# Redesigning a minibinder against a sulfur carrier protein

The target was the molybdopterin synthase sulfur carrier subunit from a Thermoprotei archaeon.

Target sequence: MKVKVLLASVFREAAGRKELEEEVPEGFKLADLLHELASRFQGAFNKVLTPSGEVNEDVLLFLNGMSLKKADLELKEGDLIMITSEVVGSR

Starting binder sequence: DLIEEVIKKLEEIDKDLADFFKEDYKKHPEEWKLLVEMVKEALPGASPEEIVDQVVNFIISAYPEGSKKMLKAIRNFAVEYILDKNQ

Predicted complex (target, then binder):
């Protein structure tokens, strides 16, 4: 299934582009995708999730417009993910 | 106009939520239009209703605790995304 990831701030810089189209297995969770992006791009992506699996307080993570504090949600076809840092939090 | 549809949906949910958005929209109308364009560009196969629902969700996410800071962050994301023509 395909999902779209929009990137801004330090995440856009780390990936070198403003969006990714990702093909993922059925049952893949958002946390699994975030771990893959961290492995691929490193940098700011390594700091999206805390060791406990929560979204880092400096990170804004949206799934279909809904802001998230955890990423243990299952992805669905056509999901739109957005990742950025807070302007205030990026200082 | 999709912004009118966003307002109608917010009013169906909660009048205070709709007023929260209308106040910000009055101050930043072009940035919210860019957010709509961002969603259209990111989801080119999406229906108008799907686009409206994405925008409504962003506003709902900001309402309880995000307040104006979260709305600003959402608007700034859209501005950055749309103005980044080389990526």
């Amino acid at each position: 299934m395909k999902v779209k990831v929009l990137l801004a701030s330090v995440f856009r810089e780390a990936a070198g582009r403003k969006e990714l189209e990702e093909e993922v297995p059925e049952g893949f969770k958002l946390a699994d995708l975030l771990h893959e992006l961290a492995s691929r791009f490193q940098g700011a992506f390594n700091k999206v999730l805390t060791p406990s699996g929560e979204v880092n307080e400096d990170v804004l993570l949206f799934l279909n417009g809904m802001s998230l504090k955890k990423a243990d949600l299952e992805l669905k076809e056509g999901d739109l993910i957005m990742i950025t840092s807070e302007v205030v939090g990026s200082r | 106009d999709l912004i009118e549809e966003v307002i109608k949906k917010l009013e169906e949910i909660d009048k205070d939520l709709a007023d929260f958005f209308k106040e910000d929209y009055k101050k930043h109308p072009e940035e919210w239009k860019l957010l709509v364009e961002m969603v259209k560009e990111a989801l080119p196969g999406a229906s108008p209703e799907e686009i409206v629902d994405q925008v409504v969700n962003f506003i709902i996410s900001a309402y309880p605790e995000g307040s104006k800071k979260m709305l600003k962050a959402i608007r700034n994301f859209a501005v950055e995304y749309i103005l980044d023509k080389n990526q």

All structures were computer models, and all effects on binding were predicted from them rather than measured.

## Design 1: Q54→L

Q54, in the binder's fourth helix, lay against target N64 and hydrogen-bonded to it. With leucine in its place, the design ranked higher than the start, and the change was kept. L54 gave up the hydrogen bond but still touched N64 and also reached target L80. The added nonpolar contact probably outweighed the lost bond.

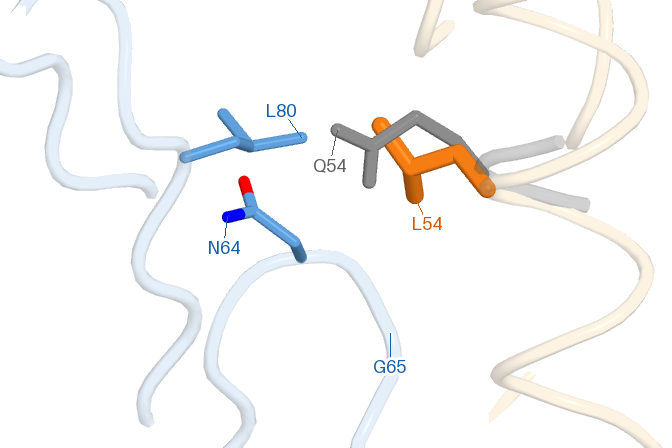
Q54→L, with the old side chain in gray, the new one in orange, and target N64, G65 and L80 in blue. Each close-up shows one of several predicted models, with close polar atoms joined by dashes; only those that persist from model to model count as bonds in the text.

## Design 2: Y81→K + K85→Q

Binder Y81, in helix 5, touched target L6 and K18 and formed hydrogen bonds with K18 and E19, while binder loop residue K85 had no stable partner. The pair scored far below the best design so far and was discarded. K81 retained only a contact with target K18, and Q85 remained unengaged. Losing the ring and placing a positive charge beside another lysine likely did the damage, although neither change was tested alone.

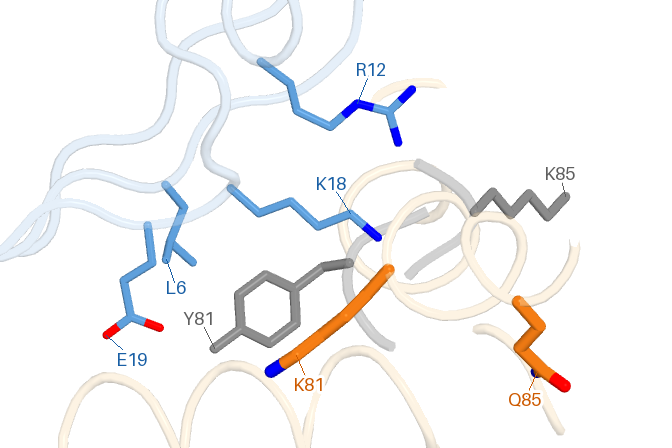
Y81→K + K85→Q, with target L6, R12, K18 and E19.

## Design 3: F58→L

In helix 4, binder F58 rested against target F62, G65 and M82, with a hydrogen bond between its backbone and that of G65. The modelled interface improved with leucine, which was carried forward. L58 preserved all these interactions, and binder F77 gained a contact with target I83. The smaller side chain may have let the surfaces settle together in this particular sequence.

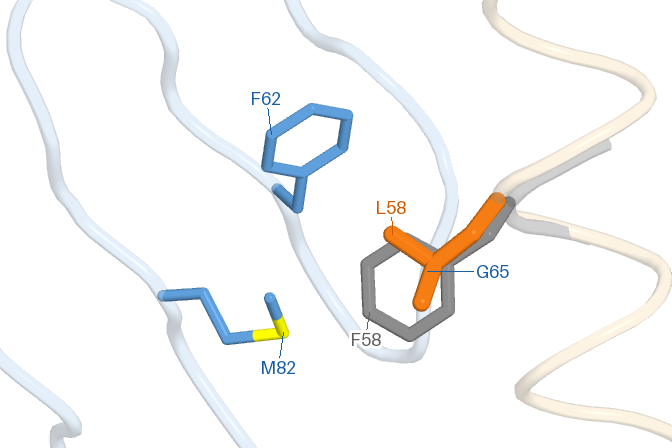
F58→L beside target F62, G65 and M82.

## Design 4: L43→F

Binder L43, in the loop after helix 3, leaned on target L80. Phenylalanine was predicted to be harmful, so leucine stayed. F43 touched the same target residue and no others. Elsewhere, binder E41 and D84 engaged target K18, while binder E80 lost a backbone hydrogen bond to target R12. The bulkier ring perhaps shifted the binder's seating.

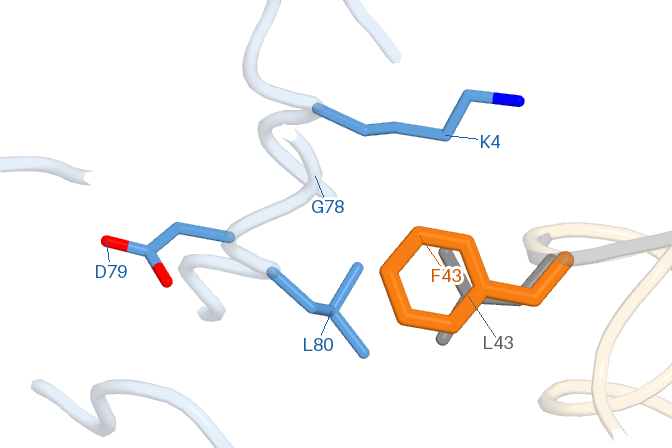
L43→F near target K4, G78, D79 and L80.

## Design 5: E5→L + P64→E

Neither E5, in binder helix 1, nor P64, in helix 4, touched the target consistently. Together, the changes outperformed the best design so far in silico, and both were kept. The new residues also lacked stable partners, but binder M70 recovered contacts with target L60 and F62 that it had made in the starting design. An indirect effect on helix placement was plausible, though it could not be assigned to either change.

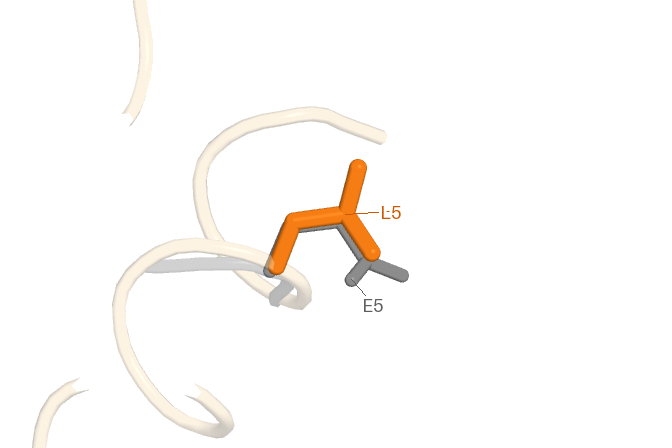
E5→L, with no target residue close enough to be drawn.

## Design 6: M38→F

From helix 3, binder M38 met the nonpolar side chains of target L6 and M82. The modelled interface deteriorated sharply with phenylalanine, and the change was dropped. F38 reached the same partners, but binder Y81 lost target L6, and binder F77 lost target I83. A rigid ring probably could not fit where flexible methionine had without displacing its neighbours.

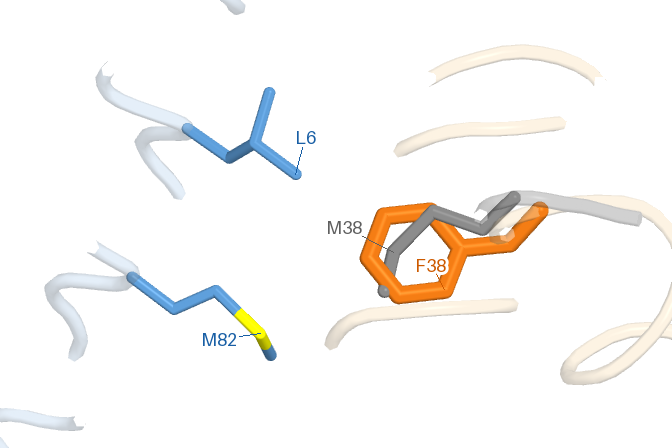
M38→F against target L6 and M82.

## Design 7: E65→A

Binder E65, in helix 4, formed a salt bridge with target K69. Alanine was predicted to be harmless but brought no gain, so E65 remained. A65 had no lasting target contact. The bridge apparently contributed little, as is common when water competes for charged groups.

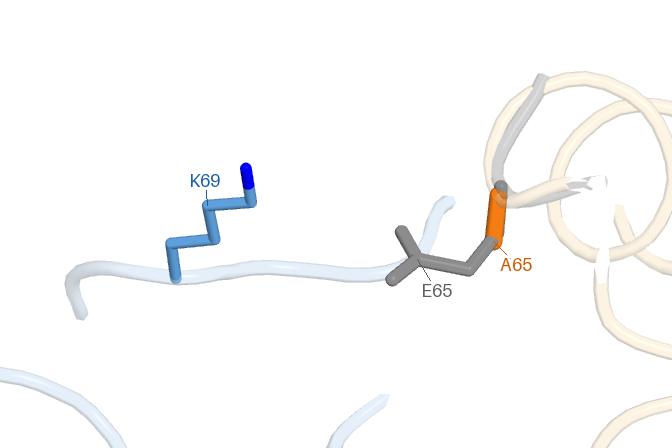
E65→A and target K69.

## Design 8: K33→G + G66→K

Binder K33, in helix 3, and G66, in a loop, had no persistent target partners. This design scored level with the best design so far and was set aside. Neither new residue engaged the target. Binder D84 shifted contacts from target R12 toward K18, with no evident net effect.

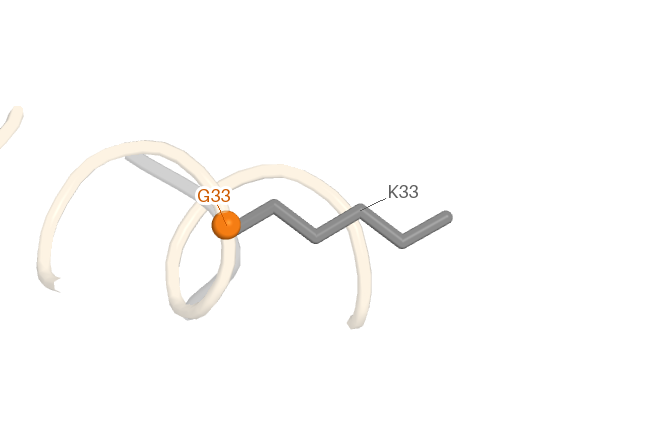
K33→G, with no target residue within drawing range.

## Design 9: L58→E

Binder L58 covered target F62, G65 and M82 from helix 4. Glutamate ranked lower, and leucine was retained. E58 kept the backbone hydrogen bond and the contacts with G65 and M82 but lost F62, while binder M70 parted from target L60. The likely cost was placing a charge on a nonpolar patch, where it would shed water without finding a compensating partner.

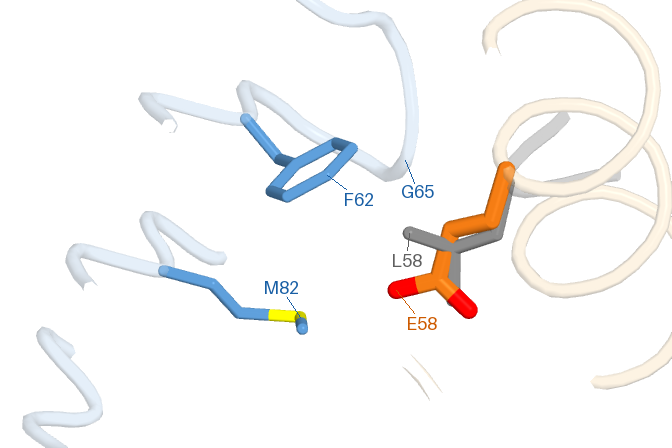
L58→E facing target F62, G65 and M82.

## Design 10: E23→K

E23, in binder helix 2, made no regular contact with the target. Reversing its charge left the ranking essentially unchanged, and the change was not adopted. K23 found no partner either, which probably explained the indifference.

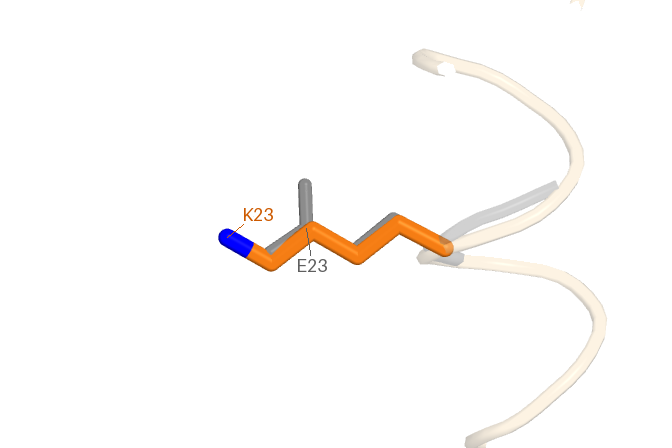
E23→K, with no target residue near enough to show.

## Design 11: V39→L

Binder V39 sat next to M38 in helix 3 without steadily touching the target. Leucine scored about the same, so valine stayed. L39 only grazed target L80, and the losses elsewhere included the contact between binder Y81 and target L6. Any benefit from the longer side chain may have been too small to matter.

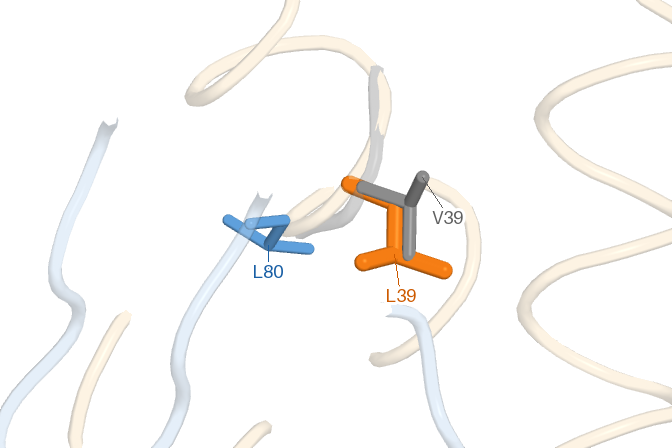
V39→L near target L80.

## Design 12: D53→N

Although it belonged to helix 4, binder D53 had no stable target contact. The modelled interface neither improved nor deteriorated with asparagine, which was not kept. N53 was equally unengaged, suggesting that this charge mattered little.

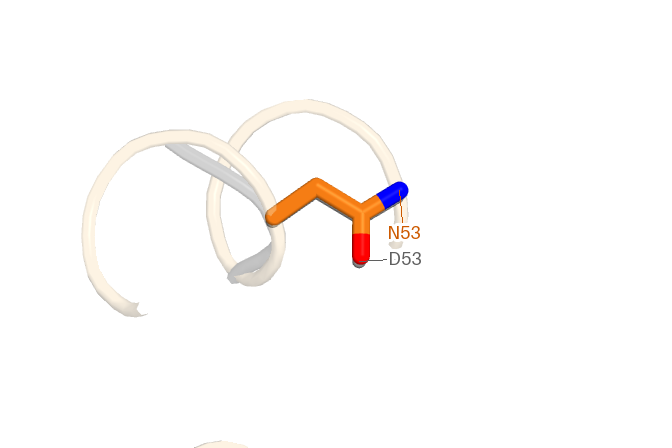
D53→N, with no target residue close enough to appear.

## Design 13: K68→L

Binder K68, early in helix 5, also lacked a consistent partner. Leucine was predicted to be harmless, but it offered no advantage and was left out. L68 formed no lasting contact, so its nonpolar surface presumably had nothing on the target to cover.

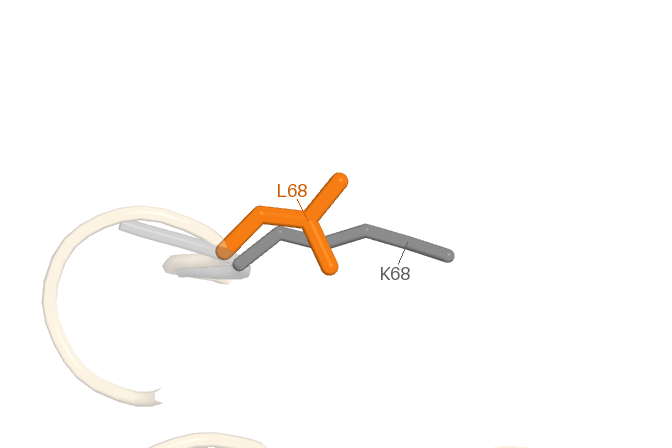
K68→L, too far from the target for any of its residues to be drawn.

## Design 14: F77→G

Binder F77, in helix 5, spread across target L6, L7, A8, M82, I83 and T84. The glycine design underperformed in silico and was rejected. G77 merely brushed A8, and binder E80 and D84 lost backbone hydrogen bonds to target R12. Removing the ring probably uncovered a largely nonpolar surface, and glycine may also have loosened the helix.

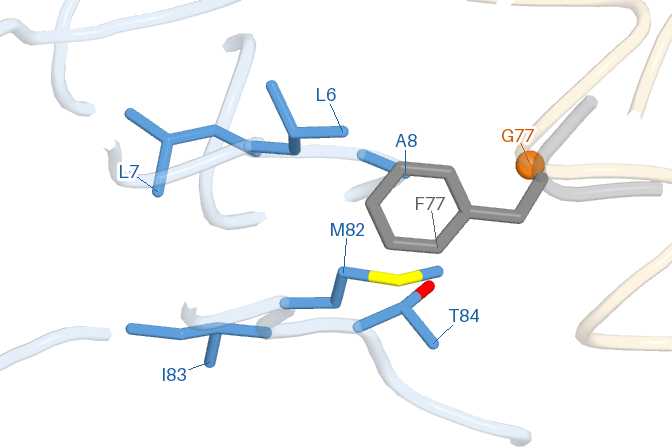
F77→G over target L6, L7, A8, M82, I83 and T84.

## Design 15: L58→F

This change restored the starting residue at binder position 58, where leucine touched target F62, G65 and M82. It ranked alongside the best design so far, and L58 stayed. F58 held the same partners, although the binder lost the contacts of L54 with target L80, M70 with target L60, and F77 with target I83. The contacts did not explain why leucine's advantage in design 3 had vanished, but it may have depended on the surrounding sequence, since altered at positions 5 and 64.

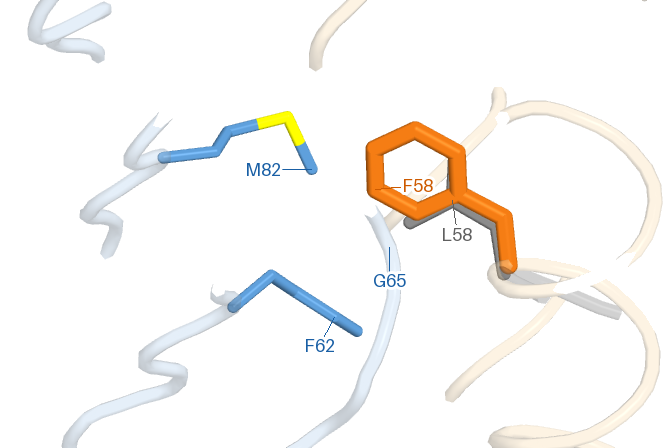
L58→F with target F62, G65 and M82.

## Design 16: K69→L

The binder's own K69, in helix 5, lay against target E86. Leucine scored on a par with it and was not carried forward. L69 touched target V88 instead, apparently trading one contact for another of similar worth.

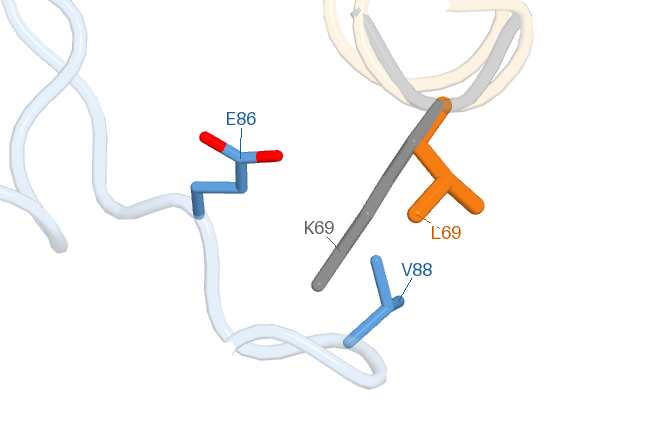
K69→L beside target E86 and V88.

## What the target wants from a binder

The best design overall was design 5, which carried E5→L + Q54→L + F58→L + P64→E. It ranked far higher than the start, and its interface was predicted with confidence.

Final binder sequence: DLIELVIKKLEEIDKDLADFFKEDYKKHPEEWKLLVEMVKEALPGASPEEIVDLVVNLIISAYEEGSKKMLKAIRNFAVEYILDKNQ

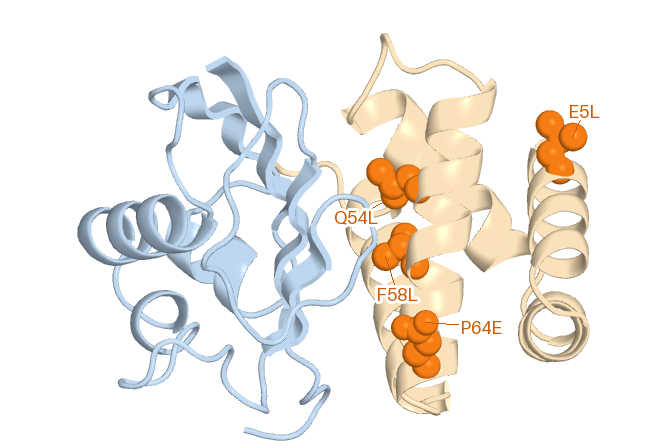
The final complex, with the target in pale blue, the binder in pale orange, and side chains that differ from the start as orange spheres.

The predictions favored nonpolar cover for target L6, F62, L80 and M82, supplied chiefly by binder M38, L43, L54, L58, M70, I74 and F77. Shape appeared to count: binder position 38 preferred methionine and position 43 leucine over phenylalanine, whereas position 77 did better with its ring than with glycine. Leucine outranked glutamine at 54, and either leucine or phenylalanine suited 58.

Polar contacts bordered this core. Binder N57 and S61 hydrogen-bonded to the backbone of target N64, G65 and S67, and binder E80 and D84 formed salt bridges with target R12, though none of these positions was varied. Tyrosine at binder position 81, linking target L6, K18 and E19, looked worth preserving on the evidence of a paired change.

The models thus argued against adding rings at binder positions 38 and 43, placing an acid at 58, or stripping the side chain from 77. Changes at the rim or outside the interface were mostly neutral, with E5→L + P64→E the exception predicted to be helpful.